Mutational analysis of a minibinder against a MerR regulatory protein

The target was a MerR regulatory protein from Actinomycetes.

Target sequence: MRHYHQIGLLPEADRDSSGYRRYGAKAVVSLIKIRTLANAGVPLSQIGRMLQADASTFAEAVQQIDSRLHDEIERLETSRKQIAQLAAGDSLALPPEVISYLDLLREIGVSERIVEAERDGWILVVAAWPEDIPAVMAAKIAQLDDPQLVRLYRILSEIFENDDAGDDDPRLAEAADIMADLAEQAYTSGEINPDEVAHDDPPFDLLDALAVESDPRVERLLGLMRERGWAGWIRMERLAEPPDYDERVRGNAKRSADYSFEGAVRDLATGTSHRSRFTSEKGKP

Starting binder sequence: MDLILLILFIWLLLFFFRNKKMRRKMVEFFSRVVEVMRRGDDEDQPEEILEIVEEFREEEEEEEEE

Folding the sequences together gives this model.
Amino acid sequence: MRHYHQIGLLPEADRDSSGYRRYGAKAVVSLIKIRTLANAGVPLSQIGRMLQADASTFAEAVQQIDSRLHDEIERLETSRKQIAQLAAGDSLALPPEVISYLDLLREIGVSERIVEAERDGWILVVAAWPEDIPAVMAAKIAQLDDPQLVRLYRILSEIFENDDAGDDDPRLAEAADIMADLAEQAYTSGEINPDEVAHDDPPFDLLDALAVESDPRVERLLGLMRERGWAGWIRMERLAEPPDYDERVRGNAKRSADYSFEGAVRDLATGTSHRSRFTSEKGKP
Amino acid sequence: MDLILLILFIWLLLFFFRNKKMRRKMVEFFSRVVEVMRRGDDEDQPEEILEIVEEFREEEEEEEEE
Repeated sequence: MRHYHQIGLLPEADRDSSGYRRYGAKAVVSLIKIRTLANAGVPLSQIGRMLQADASTFAEAVQQIDSRLHDEIERLETSRKQIAQLAAGDSLALPPEVISYLDLLREIGVSERIVEAERDGWILVVAAWPEDIPAVMAAKIAQLDDPQLVRLYRILSEIFENDDAGDDDPRLAEAADIMADLAEQAYTSGEINPDEVAHDDPPFDLLDALAVESDPRVERLLGLMRERGWAGWIRMERLAEPPDYDERVRGNAKRSADYSFEGAVRDLATGTSHRSRFTSEKGKP
Repeated sequence: MDLILLILFIWLLLFFFRNKKMRRKMVEFFSRVVEVMRRGDDEDQPEEILEIVEEFREEEEEEEEE
């Protein structure tokens, strides 16, 4: 009580005819108002102005404070949910469809190191785009019906399981074969159109540059993809027309997945290769 | 340090992503996240990543209201 007198928020008590201080019910009510507003975080200067306002102005100010408190409660509840999800682990932090997808990766043989990295990535995606997750996960789960993609997940999991595998690992070439086949299928079906790629697109350029800087195995994989007709990591650019491999075979998408595509694109350096010269029609290098 | 694994995750996520508009938003998002992670471990890294997450979440909410 004395503190509020000292800063001028509460008037000094009236004195009776004997000089004694008397605090009536109005002083108690004022103290309750001051403490309630101060506990709600209202600055003392604003409390003073509110106490001198008429009743309707006071009520409007209280309603504005209540609205601000409501917004803060919602923010704090969100923070509490985020902390509880961290403390309880993955099953509470992620939607069920993401958890099902991670379990599916385990079933196809992806290592726990890679599955945990996927979890961390999905936490970020869920946090940024929570309403899109059902559709995104349905598409990801459906992709795992493709045996080539399942094989790619396994190979990449094996290569990146530990940090000491070198950039001469033969599994990198097998991964590049699958990646190039999948890129060619997507191009031929119209799912990607590399001709629409802009020249100067800094977010794509940054990701591709950081991928190369991160690990020599990634740099090697990009080189193997270039031998197969594809440049870039995130910005996939289809290089000039593949060498005459069989014509192409041209073979097109429908058949690309069923034949050895890597031979056709590997002929870029010399004009010969084990691939641009198929059987008899192709002559021999 | 999991930067290489995040890069692999980003590639596997985006390689067959068919919605071009959302794919571009994800590329923009992850380019900023990876740049923060590339600077190495410091005490501000989690808050910087969370600020990026909240920025992209707010952008998505604005587009849904239109």

All structures and binding effects described here were inferred by computation, not observed in experiments.

1. The first round combined I4L, M22L, E35L and E62R. In the binder, Ile4 lay against target Phe160, Asp215 and Val218, Met22 against Trp129, Asp132 and Val136, and Glu35 against Leu206, while Glu62 had no lasting contact. The variant was predicted to bind more avidly than the starting design and became the incumbent. Leu4 and Leu22 gave up the valine contacts, and Arg62 stayed free. Leu35 plausibly suited target Leu206 better than a carboxylate had, although its contribution was not isolated.

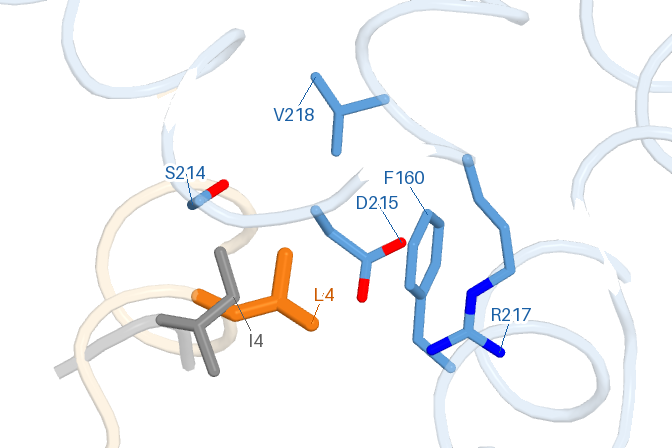
I4L beside target Phe160, Asp215 and Val218, with the old side chain gray, the new one orange and target residues blue. The close-ups each come from a single predicted structure, whose polar contacts are dashed; only those that persist from model to model count as bonds in the text.

2. Next came L14F, F17P, E28L and E55S. Binder Leu14 grazed target Ile234, loop residue Phe17 touched Val136, Glu28 touched Pro203, and Glu55 was free. Applied to the incumbent, the set was predicted to disfavor binding. Pro17 met target Glu191 instead of Val136, and binder Arg23 lost its hydrogen bond to the Ile234 backbone. Proline may have constrained the loop unfavorably.

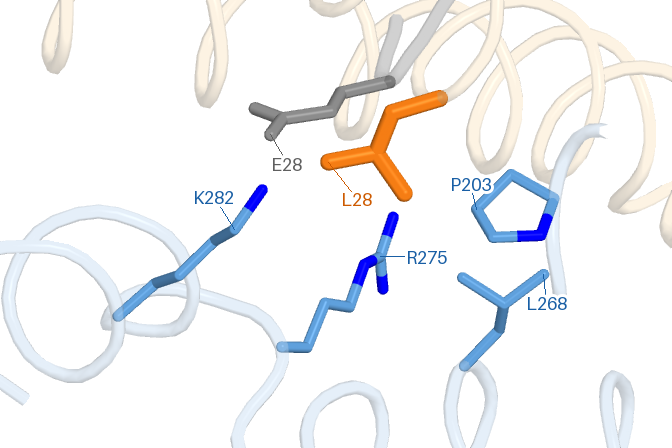
E28L with target Pro203, Leu268, Arg275 and Lys282.

3. M1N, E28Y and E58F altered binder Met1, which touched target Asp120, Glu28, which touched Pro203, and the unengaged Glu58. Modelled association was on par with the incumbent, which was retained. Tyr28 added a hydrogen bond to target Asp201, but Asn1 left Asp120 and binder Asp2 lost a salt bridge to Arg113, so gains and losses may have cancelled.

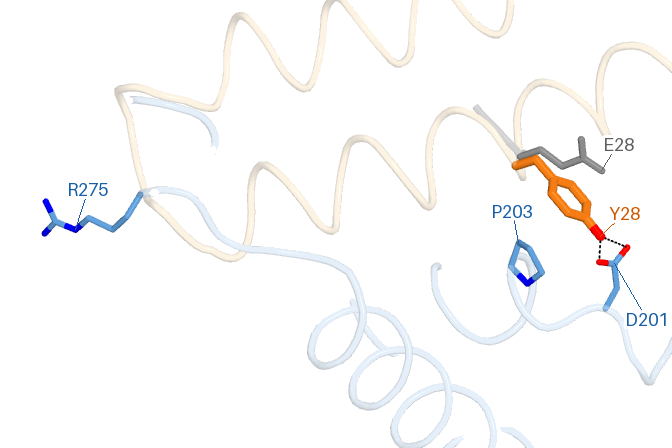
E28Y with target Asp201, Pro203 and Arg275.

4. This round introduced L4F, F17M, R32T and E58D. Binder Leu4 contacted target Phe160 and Asp215, and Phe17 contacted Val136; Arg32 and Glu58 had no steady partners. The mutations hurt predicted binding. Phe4 additionally reached target Ser214 and Val218, but binder Leu8 lost Phe160, and Met17 found no partner. The larger ring may have crowded its neighbor out.

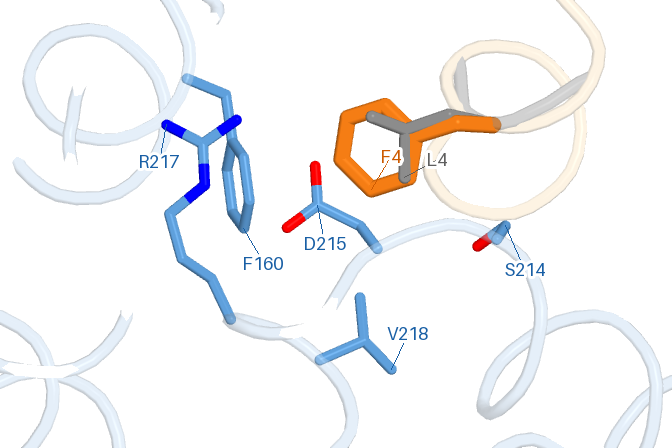
L4F with target Phe160, Ser214, Asp215 and Val218.

5. L22Q, R23Y and R24Y fell in the binder's second helix, where Leu22 touched target Trp129 and Asp132, Arg23 hydrogen-bonded to the Ile234 backbone, and Arg24 paired with Asp201. Per the model, they probably lowered affinity. Gln22 kept only Trp129, both tyrosines met Phe204, and Tyr24 bonded to the Glu196 backbone. Removing positive charge beside an acidic surface was a plausible cost.

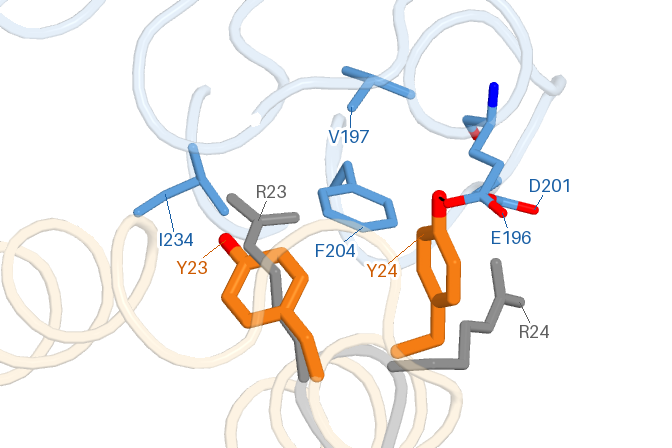
R23Y and R24Y with target Glu196, Asp201, Phe204 and Ile234.

6. I7Q, F15I and E64R were tested together. Binder Ile7 touched target Leu210, Ala211 and Trp233, Phe15 touched Leu182, Ala183 and Met236, and Glu64 sat near the like-charged Glu131. The variant was predicted to bind more avidly and became the incumbent. Gln7 hydrogen-bonded to the target Leu207 backbone and, through its own backbone, to Trp233. Ile15 kept Leu182 and Ala183, while Arg64 formed salt bridges with Glu131 and Asp132. Turning repulsion into attraction probably helped, though the mutations were not separated.

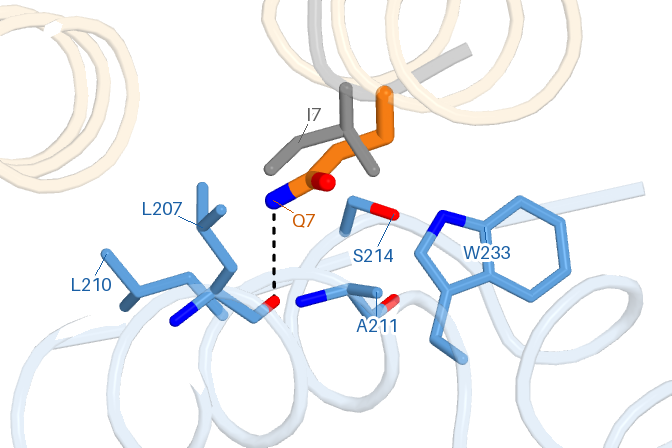
I7Q with target Leu207, Leu210, Ala211 and Trp233.

7. The next set was S31A, R39D and R57H. Binder Ser31 touched target Pro203, Leu206 and Leu207, Arg39 was free, and Arg57 lay on Ala128 and Pro130 while pairing with Glu131. The set was computed to be binding-neutral and was not adopted. Ala31 kept only Pro203. His57 exchanged the salt bridge for a hydrogen bond to the Ala128 backbone, perhaps an even trade.

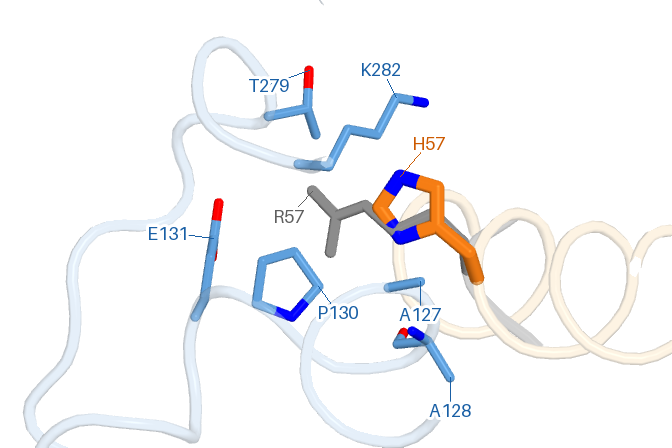
R57H with target Ala128, Pro130 and Glu131.

8. F29M, D44E and E51K changed binder Phe29, which rested on target Leu124 and Trp129, and two unengaged acidic residues in the third helix. Predicted association matched that of the incumbent, which stayed. Met29 preserved both contacts, suggesting that a flexible nonpolar chain could replace the ring.

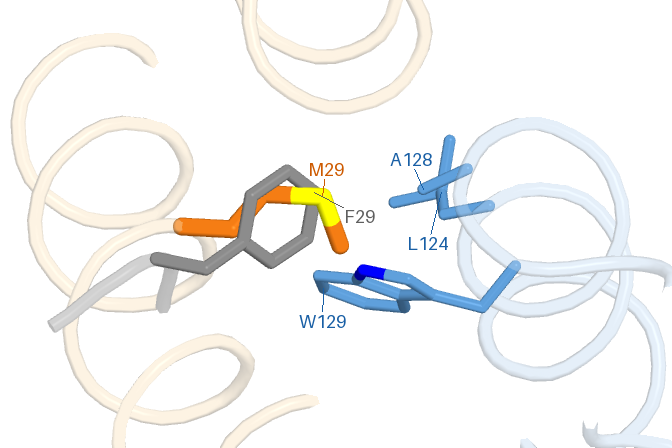
F29M with target Leu124, Ala128 and Trp129.

9. K20P was combined with F29M and R57H. Binder Lys20 bonded to the target Gly190 backbone and paired with Glu196; Phe29 and Arg57 lay as before beside Trp129 and Glu131, respectively. The combination neither helped nor hurt predicted binding. Pro20 lost both interactions, while Met29 and His57 each touched Ala128. The lysine's bonds may have been worth little, or been offset elsewhere.

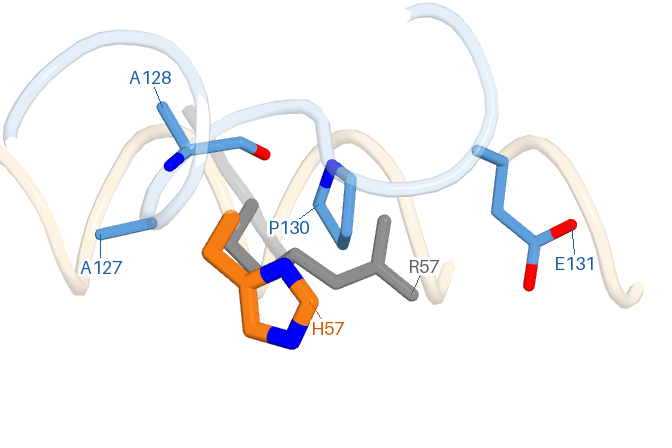
R57H with target Ala127, Ala128, Pro130 and Glu131.

10. This round made F9A, K25S and V27N. Binder Phe9 sat against target Glu118, Gly121, Trp122 and Val125, Lys25 brushed Trp129, and Val27 touched Pro203 and Phe204. Per the model, affinity probably fell. The binder shifted, with Ala9 reaching only Ala117 and Glu118, Asn27 keeping only Phe204, and Ser25 bonding to Arg275. Losing the ring that covered the space over target Gly121 was a likely cause, though Asn27 may have contributed.

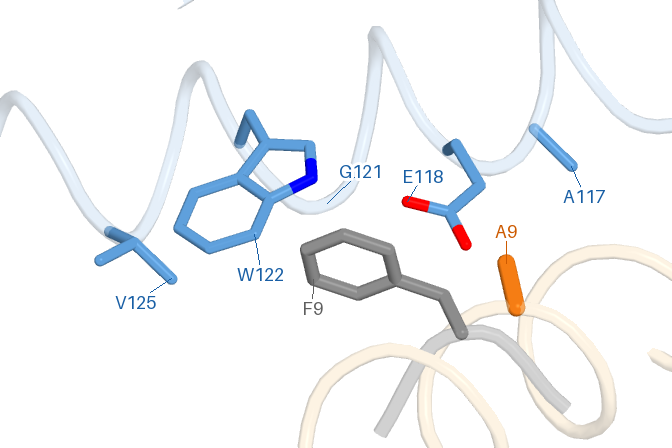
F9A with target Ala117, Glu118, Gly121, Trp122 and Val125.

11. L8I, F17M and V34A replaced binder Leu8, on target Phe160 and Trp233, Phe17, on Val136, and Val34, on Leu207 and Leu210. The variant was expected to bind about as well as the incumbent, which was kept. Ile8 retained Phe160, whereas Met17 and Ala34 made only glancing contacts. This tolerance suggested that F17M alone did not explain round 4.

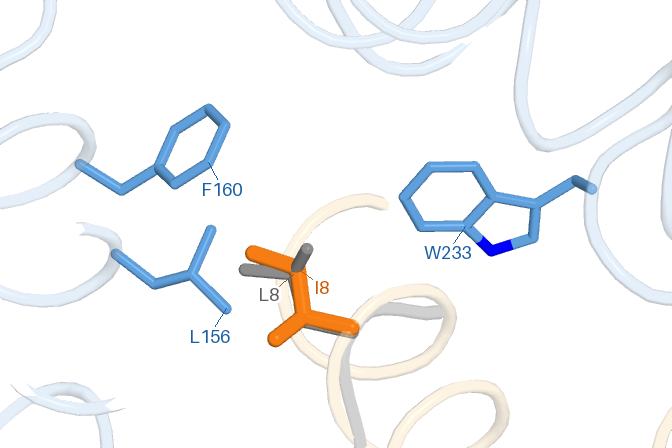
L8I with target Leu156, Phe160 and Trp233.

12. F29Y, V33S, R39Q and F56N followed. Binder Phe29 lay on target Leu124 and Trp129, Val33 grazed Leu124, Phe56 grazed Ala128 and Trp129, and Arg39 was free. The set was predicted to disfavor binding strongly. Tyr29 and Asn56 gained hydrogen bonds to the target backbone at Leu124 and Ala128, respectively, but Ser33 lost contact and binder Arg57 lost its salt bridge. The contacts hardly explained so large a decline; added polarity may have weakened a nonpolar cluster between the binder's helices.

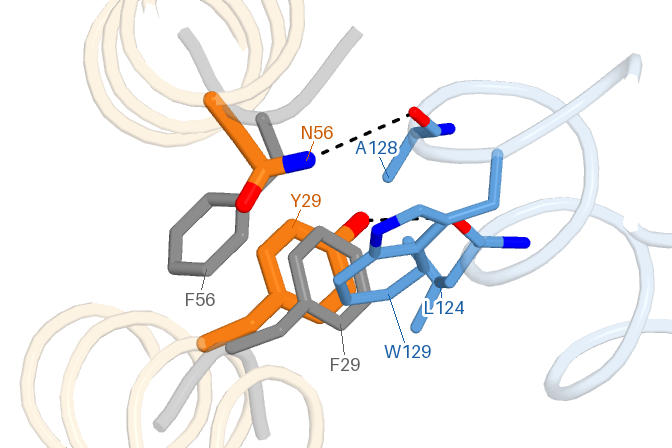
F29Y and F56N with target Leu124, Ala128 and Trp129.

13. L13D, S31I, R32V and R64H were applied together. Binder Leu13 touched target Trp122, Ser31 touched Pro203, Leu206 and Leu207, Arg32 was free, and Arg64 paired with Glu131 and Asp132. Modelled association was heavily disfavored relative to the incumbent, and the binder moved. Asp13 bonded to target Tyr101, Tyr153 and Lys140 but approached the like-charged Glu118. Ile31 kept its partners, Val32 met Leu268, and His64 disengaged. Burying a carboxylate and losing the arginine's salt bridges probably both mattered.

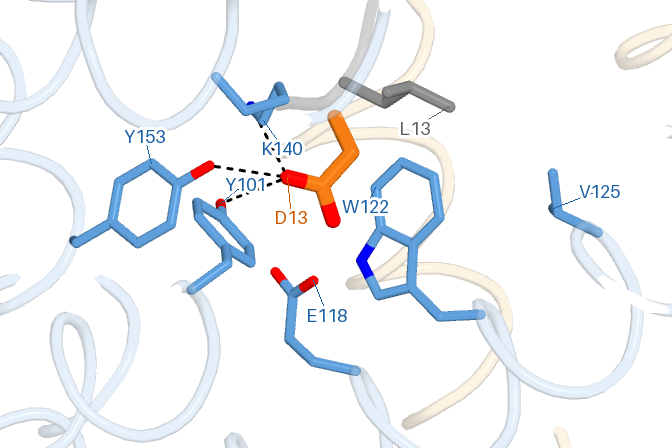
L13D with target Tyr101, Glu118, Trp122, Lys140 and Tyr153.

14. The mutations were F16N, V34M and L35I. Binder loop residue Phe16 contacted target Gln143, Leu182, Gln185, Ala186 and Glu191, Val34 touched Leu207 and Leu210, and Leu35 touched Leu206. Predicted binding was neither helped nor hurt. Asn16 kept only a backbone hydrogen bond to Gln143, Met34 kept Leu207, and Ile35 kept Leu206. The contacts did not explain why the ring was dispensable.

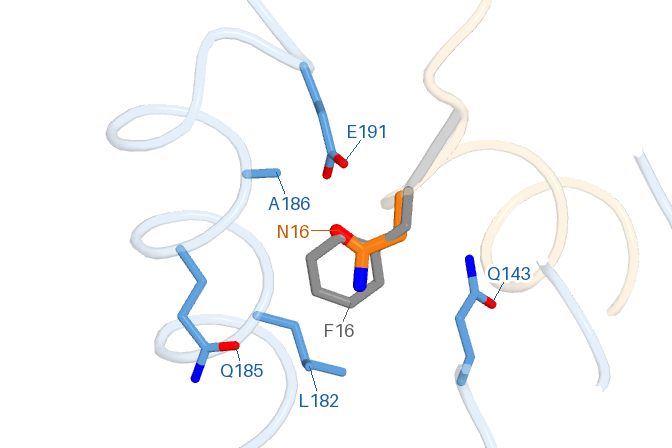
F16N with target Gln143, Leu182, Gln185, Ala186 and Glu191.

15. I10A and R18P were combined with R39D and R57H. Binder Ile10 touched target Ile234, Arg18 and Arg57 paired with Glu191 and Glu131, respectively, and Arg39 was free. Per the model, affinity probably did not change. Ala10 and Pro18 only skimmed their partners, and His57 again bonded to the Ala128 backbone, suggesting that the lost interactions were secondary.

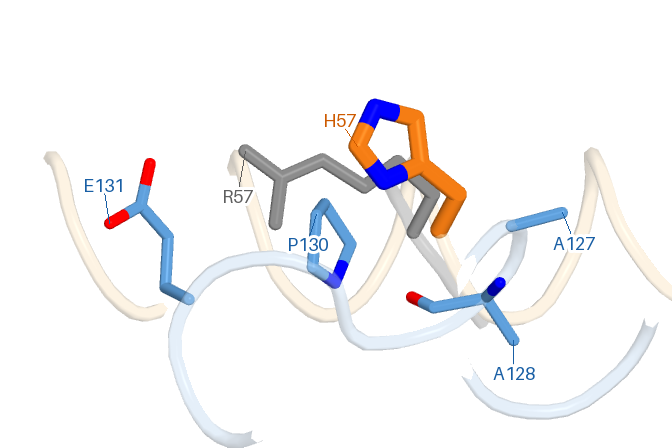
R57H with target Ala127, Ala128, Pro130 and Glu131.

The best design overall was the incumbent from round 6, carrying I4L, I7Q, F15I, M22L, E35L, E62R and E64R. Its interface was modelled with confidence, and it was predicted to bind better than the starting design.

Final binder sequence: MDLLLLQLFIWLLLIFFRNKKLRRKMVEFFSRVVLVMRRGDDEDQPEEILEIVEEFREEEEREREE

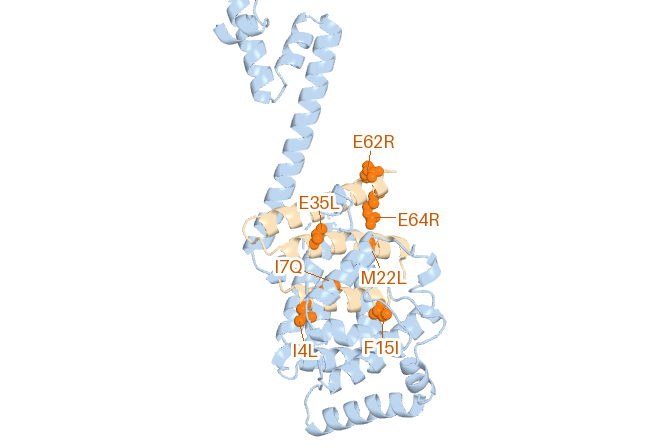
The final complex, with the target pale blue, the binder pale orange and side chains that differ from the start shown as orange spheres.

Although every round combined several mutations, the predictions favored a largely hydrophobic first helix, with binder Leu4 and Leu8 on target Phe160, Phe9 over Gly121, Leu13 on Trp122 and Ile15 on Leu182, together with Gln7 bonding to the target backbone. Binder Trp11 and Leu12 were also closely engaged but never varied. In the second helix, the predictions favored nonpolar side chains at binder positions 22 and 29 against target Trp129, at 27 against Pro203 and Phe204, and at 35 against Leu206. They also favored arginine at 24 and 64, facing target Asp201 and the Glu131–Asp132 pair. Binder positions 10, 16, 18, 20, 34 and 57 tolerated the substitutions tried. The changes to avoid, each judged within a larger set, were enlarging Leu4, shrinking Phe9, placing an acid at 13, removing Arg24 or Arg64, and making positions 29, 33 and 56 more polar together. New hydrogen bonds did not rescue predicted binding when nonpolar side chains or complementary charges were sacrificed.